Side-chain replacements in an antibody Fv against a Bacillales transcriptional regulator

The target is a transcriptional regulator from Bacillales, or possibly one domain of it. Its site is mostly helical, running from a patch of aromatic and aliphatic side chains through a charged stretch to the C-terminal tail.

Target sequence: MQNEQRTQLNVRLQKETLQKLDEIVEYYQENTKIGRIYKADVLADIIEKSYEVMKKQKSINARKF

Starting Fv: VH: QVQLVQSGAEVKKPGASVKVSCKASGYDSASRVLNWMRQAPGQGLEWMGWIRLENGNTTYADKFQGRVTFTLDTSISTAYMELSRLRSDDTAVYYCARFSIMQFNLEYWGQGTLVTVSS VL: DVVMTQSPLSLPVTLGQPASISCRSSQSLRLSKFSSFLHWYLQKPGQSPQLLIYLGFNRYSGVPDRFSGSGSGTDFTLKISRVEAEDVGVYYCMQSKTDPLTFGQGTKLEIK

Folding the sequences together gives this model.
């Protein structure tokens, strides 16, 4: 997957939500050996995981004819 | 925490059918997809399929299509796996396990049910 | 079907020494930047499999931190930093990217 193109996203979040993001960054920093980890890496990971959960739910809920 | 308790060991003759039960207890707020696996003596694990507990939708592994049926009795929180036209190479320990859709893994396993098929 | 290949299949280890188990998949198991559809189980003698590591590297609740998972794409490793007697059993990797769920052949860890 090429990563030459990135688009900026600006959002306002509650302070507590941002603190949780910082904790997640630290978790991955301590538990992986893939270099420096940024907030954007964690946000992308969260979105990718959530997208896969959505796809799986749709698959197991689909009606069969 | 979820506990899965399976029915006891069974001895069957070739050509018969077996029905293994898997009773769930405990709290479970996650998606309720129950998988069935088996493990022949001295061999690895083989996936047989899954059933979604909320709607009864099933998927069977191709190898078992036409011989295996998963059913539910929600009144007693129990799922069943029935395997028909048994052969000696169906001798195995059969497991039920809950799939965690959030972690994409088989998180909780039953204790296993030994089914022996011999003449 | 995704084929899962483990090595070694037999792993005798001296108590207190490290152990390493390799698992390769026939297809990429990438879920996200940090996570893979790859999990590790331990089946102790006479018991059902129990989850050790999920999504590539995450330790399941109650699993000692001497167990670690690493790797990505198609190559994965489970490491035990210091083997204890309770670690004896057969280790399986499992992929959950696509049905059928498939397991490696197993690695039997024994104390020599």
């Amino acid at each position: 997957m090429q990563n030459e193109q990135r688009t900026q996203l600006n959002v306002r979040l509650q302070k507590e939500t941002l603190q949780k993001l910082d904790e997640i960054v630290e978790y991955y920093q301590e538990n992986t050996k893939i270099g420096r980890i940024y907030k954007a890496d964690v946000l992308a990971d969260i979105i990718e995981k959530s997208y896969e959960v959505m796809k799986k739910q749709k698959s197991i809920n689909a009606r069969k004819f | 925490q979820v506990q899965l308790v399976q029915s006891g060991a069974e001895v069957k003759k070739p050509g018969a059918s077996v029905k293994v039960s898997c009773k769930a207890s405990g709290y479970d707020s996650a998606s309720r997809v129950l998988n069935w696996m088996r493990q022949a003596p001295g061999q690895g694990l083989e996936w047989m399929g899954w059933i979604r507990l909320e709607n009864g939708n099933t998927t069977y592994a191709d190898k078992f299509q036409g011989r295996v049926t998963f059913t539910l009795d929600t009144s007693i929180s129990t799922a069943y796996m029935e395997l028909s036209r048994l052969r000696s190479d169906d001798t195995a320990v059969y497991y039920c396990a809950r799939f965690s859709i959030m972690q994409f893994n088989l998180e909780y396993w039953g204790q296993g049910t030994l089914v022996t098929v011999s003449s | 079907d995704v084929v899962m290949t483990q090595s070694p299949l037999s792993l005798p280890v001296t108590l207190g020494q490290p152990a390493s188990i390799s698992c390769r998949s026939s297809q990429s198991l990438r879920l996200s930047k940090f996570s893979s559809f790859l999990h590790w189980y331990l089946q102790k003698p006479g018991q059902s499999p129990q989850l050790l590591i999920y999504l590539g590297f995450n330790r399941y609740s109650g699993v000692p931190d001497r167990f670690s998972g690493s790797g990505s794409g198609t190559d994965f490793t489970l490491k035990i930093s210091r083997v204890e007697a309770e670690d004896v059993g057969v280790y399986y990797c499992m992929q959950s990217k696509t049905d059928p769920l498939t397991f490696g052949q197993g690695t039997k860890l024994e104390i020599k």

Numbering is sequential along each chain, and VH or VL marks a binder residue. Initially, VL covers the target's Y28/I34/I37/V42 patch and its charged D41, D45, E48 and K49, while VH follows the target from E52 to A62. All the structures and binding effects here come from prediction rather than measurement.

1. With VH N55F, N57S and I101L plus VL F34Y, affinity is predicted to fall below that of the start. No reliable complex emerges, so only the old contacts offer clues. VH N57 hydrogen-bonds to the backbone of target I60 and A62, which serine may not reach, and VL F34 sits in a largely nonpolar patch that may not suit a hydroxyl. No single replacement can be blamed, and the start remains the running best.

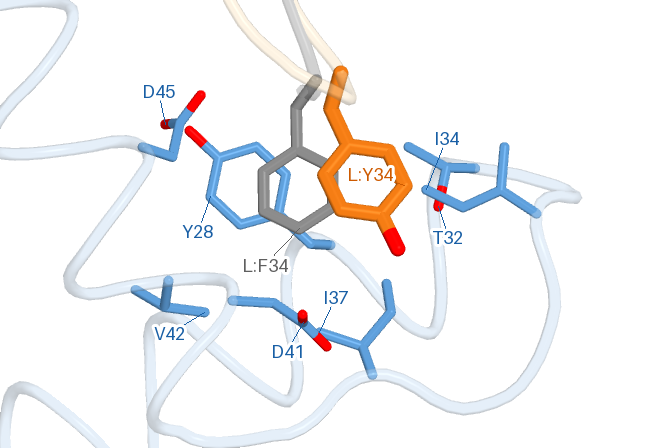
VL F34Y overlaid on the earlier pose near target Y28, I37 and D45, with the old side chain gray, the new one orange and target residues blue. Throughout, dashed lines are the polar contacts of just the one model drawn; the text goes by what most predictions agree on, which may be fewer bonds.

2. After VL S32K, the binder is predicted to bind more loosely. The serine lies against target D45 and E48 and hydrogen-bonds to D45. Lysine complements those acids in charge, but the mutant has no dependable pose. The space probably suits a short hydrogen-bond donor better than a long cation.

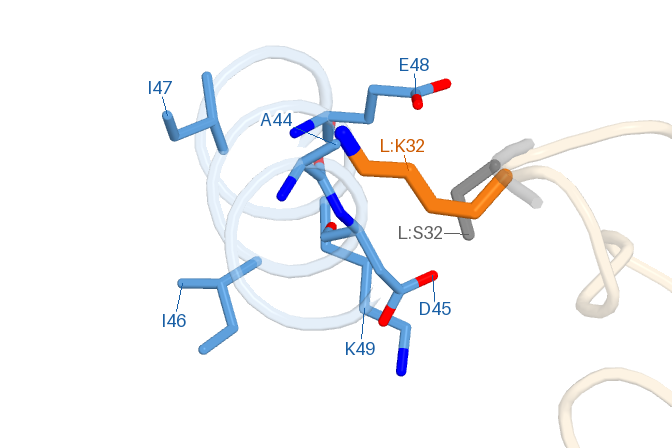
VL S32K overlaid on the earlier pose near target D45, E48 and K49.

3. Carrying VL S32R, the binder is expected to attach less firmly. Again the complex cannot be modelled with confidence. Arginine faring poorly alongside lysine suggests that positive charge does not make up for serine's close fit against target D45.

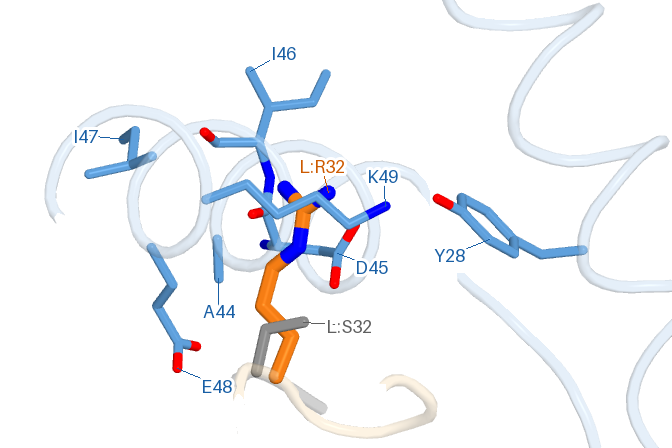
VL S32R overlaid on the earlier pose near target Y28, D45 and E48.

4. With VH F99D and F104K plus VL R30Y and N58L, the computed affinity decreases. This removes the VH rings resting on target K56 and on E52 and V53, along with VL's salt bridge to target E48 and hydrogen bond to Y27. Any of these losses could matter, and the new contacts are too uncertain to read.

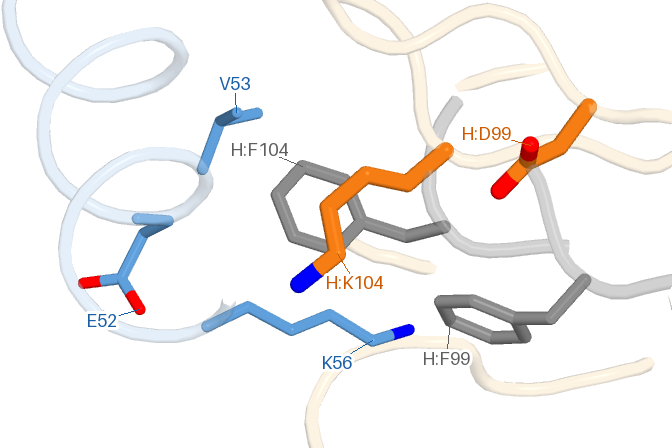
VH F104K and F99D with target E52, V53 and K56.

5. After VL F37H, binding is predicted to be looser. The phenylalanine lies against target E52, and a smaller, more polar ring may cover that side chain's carbons less well. There is no trustworthy pose to check this against.

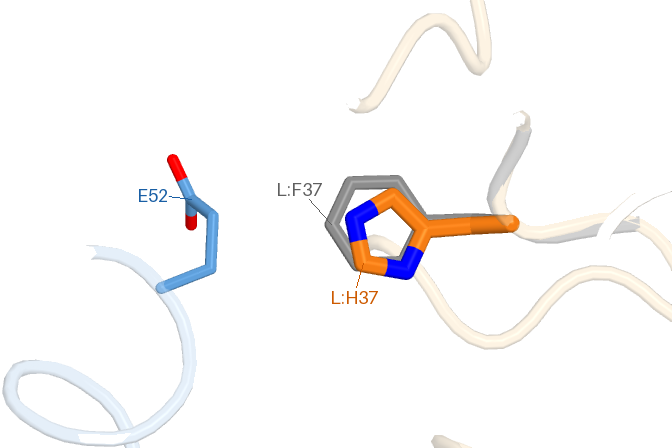
VL F37H overlaid on the earlier pose beside target E52.

6. Carrying VH R52S, the binder is predicted to attach far more firmly. Arginine presses on target I60 and hydrogen-bonds to N61, whereas serine only grazes I60. Elsewhere, VL K33 gains a hydrogen bond to the backbone of target R36, while VL L31 and S32 lose contact with target E52 and E48, respectively. These contacts do not explain so large a gain, though arginine may be too bulky here or costly to bury. This mutant becomes the running best.

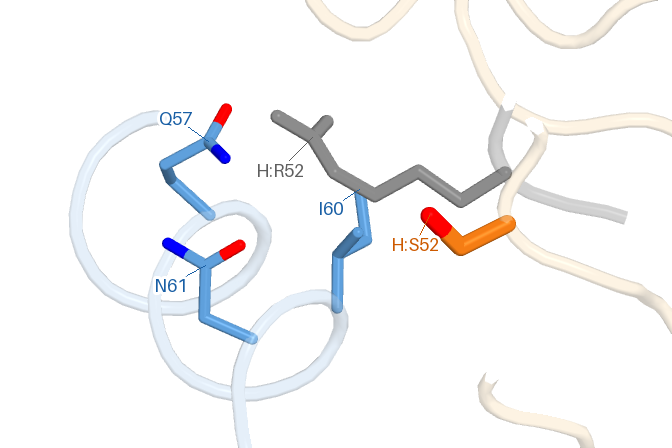
VH R52S with target Q57, I60 and N61.

7. With VH N55Y plus VL L31R, F34G and F57Y, affinity is expected to drop sharply from the running best. Glycine strips away the side chain covering target Y28, I34, I37 and V42, and arginine puts a positive charge where leucine meets target E48 and K49. Both are plausible causes, but neither is isolated and the binding mode is unresolved.

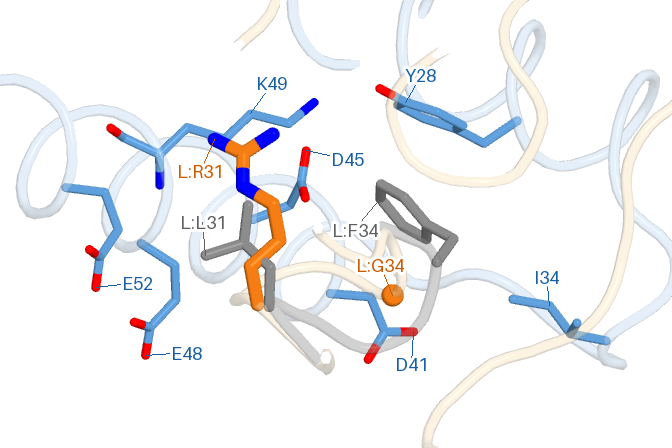
VL F34G and L31R overlaid on the earlier pose near target Y28, I34, E48 and K49.

8. After VH N55T, the binder is predicted to bind about as before. Asparagine just brushes target I60 and N61, while threonine settles against N61. That extra contact seems to be worth little, and the replacement is not kept.

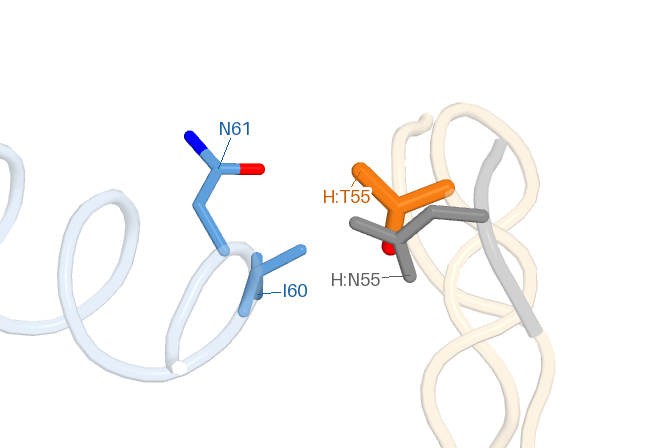
VH N55T with target I60 and N61.

9. Carrying VH N57I and T59E plus VL L31Q and S35Y, the binder is expected to attach far less firmly. In the running best, VH N57 hydrogen-bonds to the target backbone, VH T59 to target K64, and VL S35 to target D45 and K49, with VL L31 packed alongside. The mutant yields no credible pose. Disturbing these interactions together may cost more than glutamate could gain near target K64.

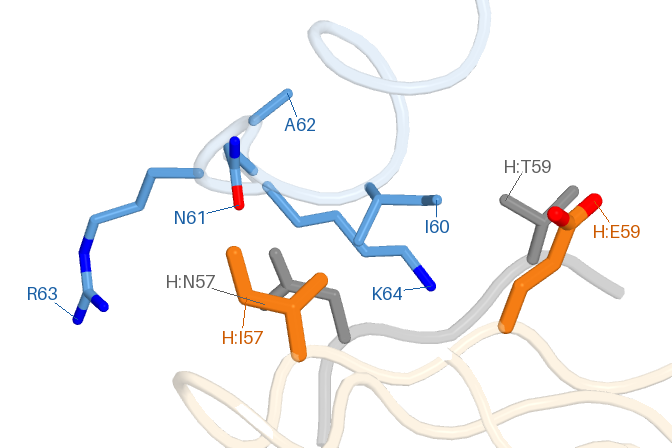
VH N57I and T59E with target I60 through K64.

10. With VL F34V and S35Y, the modelled affinity goes down. Valine meets target Y28, T32 and I34 and makes a backbone hydrogen bond to D45, but loses the packing on I37, D41, V42 and D45. Tyrosine trades serine's hydrogen bonds to target D45 and K49 for one to Y28, and leans on Y28 and K49. VL K33 also loses its bond to target R36. Gains elsewhere, including a backbone hydrogen bond from VH M102 to target K49, apparently do not compensate.

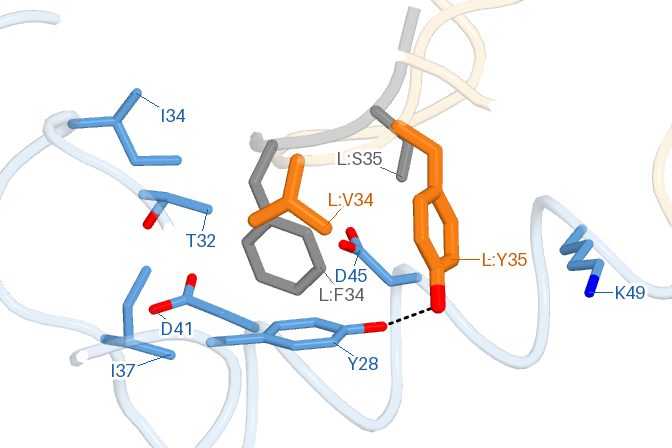
VL F34V and S35Y with target Y28, I37, D45 and K49.

11. After VL S32N, the binder is expected to hold on more loosely. Asparagine keeps the hydrogen bond to target D45 but no longer nestles against it. The pose shifts, costing VL K33 its bond to target R36 and its packing on D41, and VL F34 its contact with target V42. Taken with lysine and arginine, this points to a tight size limit.

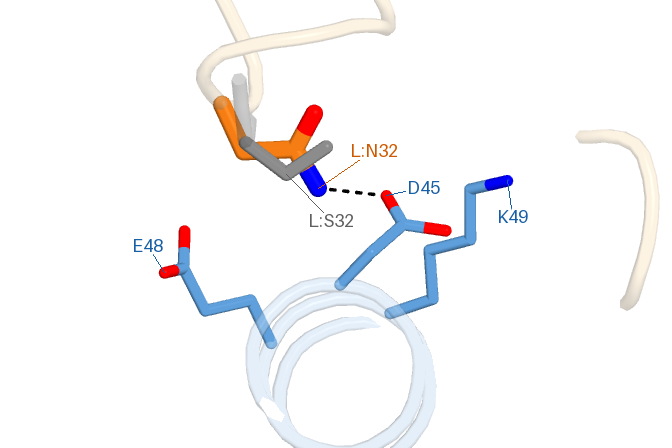
VL S32N with target D45, E48 and K49.

12. Carrying VL L31K and D99W, the binder is predicted to attach much less firmly. The leucine rests on target E48 and K49, so a lysine there could meet repulsion as well as attraction. The aspartate has no consistent target contact, but tryptophan might disturb the loops around it. Without a reliable structure, both explanations stay tentative.

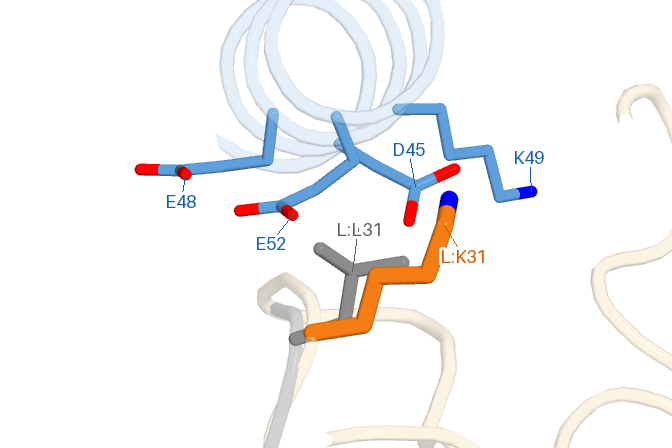
VL L31K overlaid on the earlier pose near target E48 and K49.

13. With VH F104R, the computed affinity falls steeply. The ring sits on target E52 and V53. Arginine could in principle pair with that glutamate, yet no convincing complex results, which suggests that this position needs nonpolar packing more than a matching charge.

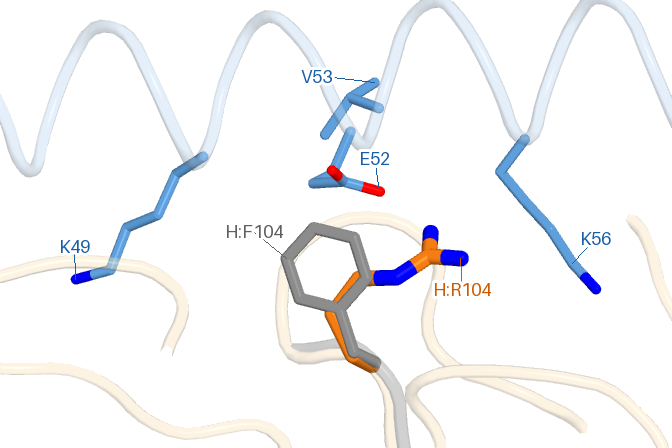
VH F104R overlaid on the earlier pose near target K49, E52, V53 and K56.

14. After VL K33L and D99Q, the binder is predicted to bind far more loosely. The lysine forms a salt bridge with target D41, hydrogen-bonds to the R36 backbone and lies along I34. The mutant adopts a different pose, where leucine has no lasting contact and glutamine only skims target K33 and I34. Loss of a polar anchor is the simplest reading, although VL K33L is not tested alone.

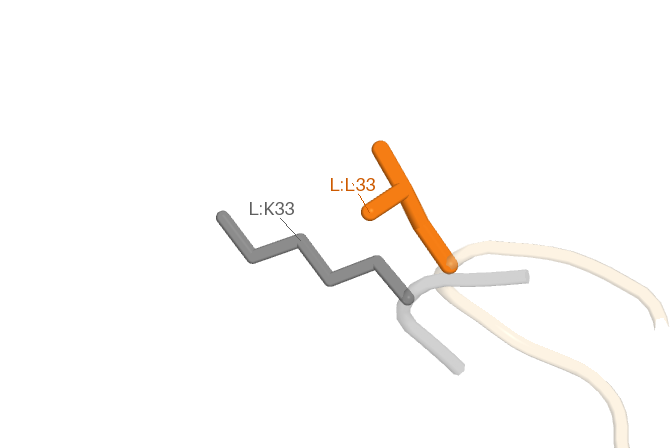
VL K33L with the old binder overlaid on the new pose and no target residue near enough to draw.

15. Carrying VH M102Y and VL F34I, the binder is expected to attach more firmly. Tyrosine sits squarely on target V53, which methionine hardly reaches. Isoleucine retains target Y28, I37, D41, V42 and D45, although both it and VL K33 lose contact with target I34. Either replacement could supply the gain, but the patch evidently does not require an aromatic partner. Both join VH R52S in the running best.

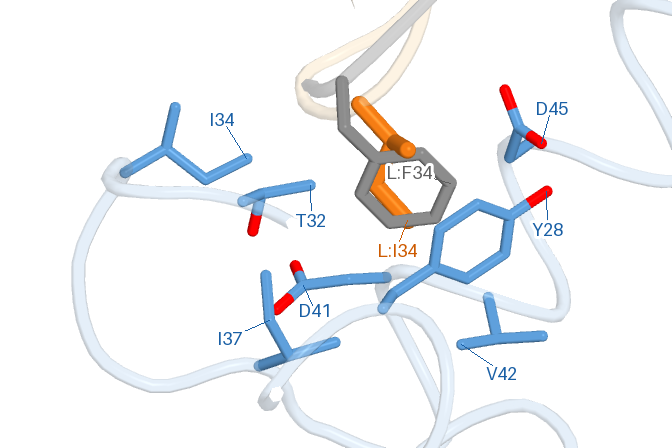
VL F34I with target Y28, I37, D41, V42 and D45.

16. With VH S52T, N55Q and F99Y plus VL I34L, affinity is predicted to increase. Threonine and glutamine turn glancing contacts with target I60 into packing, and glutamine hydrogen-bonds to N61. Tyrosine stays on target K56, leucine keeps isoleucine's partners, and VL K33 regains target I34. A closer fit around target I60 is a reasonable explanation, though the individual effects cannot be separated. All four replacements are kept.

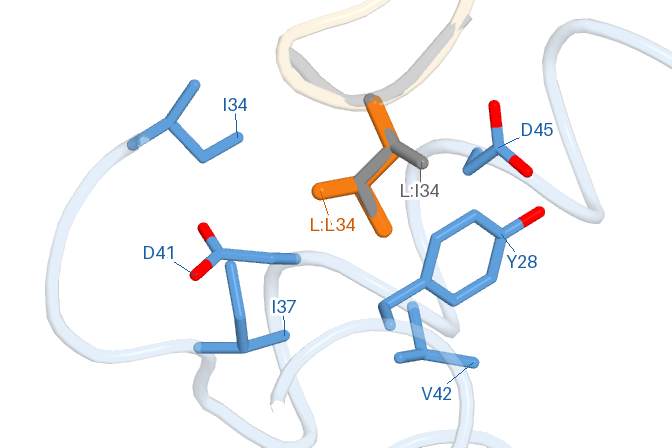
VL I34L with target Y28, I34, I37, V42 and D45.

Mutant 16 is the best overall and is predicted to bind far better than the start. It differs from the start by VH R52T, N55Q, F99Y and M102Y and by VL F34L.

Final Fv: VH: QVQLVQSGAEVKKPGASVKVSCKASGYDSASRVLNWMRQAPGQGLEWMGWITLEQGNTTYADKFQGRVTFTLDTSISTAYMELSRLRSDDTAVYYCARYSIYQFNLEYWGQGTLVTVSS VL: DVVMTQSPLSLPVTLGQPASISCRSSQSLRLSKLSSFLHWYLQKPGQSPQLLIYLGFNRYSGVPDRFSGSGSGTDFTLKISRVEAEDVGVYYCMQSKTDPLTFGQGTKLEIK

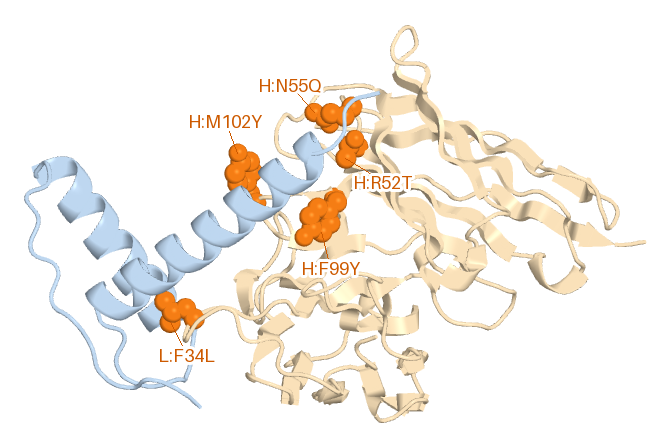
The whole final complex, with the target pale blue, the binder pale orange and side chains that differ from the start as orange spheres.

On the VL side, the predictions favor a closely fitted CDR-L1. That means small serines at VL 32 and 35 to hydrogen-bond with target D45, and lysine at VL 33 for target D41 and the R36 backbone. VL 34 suits a nonpolar side chain that reaches target I37 and V42, with leucine or isoleucine in the best combinations. VL L31 and F37 cover target E48, K49 and E52, while VL F57 and N58 engage target Y28 and Y27.

On the VH side, they favor aromatic rings at 99, 102 and 104 along target E52, V53 and K56. VH 52 suits a small residue beside target I60, and exchanging its arginine for serine is the only gain traced to a single replacement. Glutamine at VH 55 reaches target N61, though its support comes from a combination.

The predictions argue against adding positive charge simply because a target acid is close, as at VL 32 or VH 104. They also disfavor enlarging VL S32, putting histidine at VL 37 and, on less direct evidence, giving up VL K33. Much of this charged surface appears to be best met by well-fitted nonpolar side chains, with polar groups where they can reach a specific partner.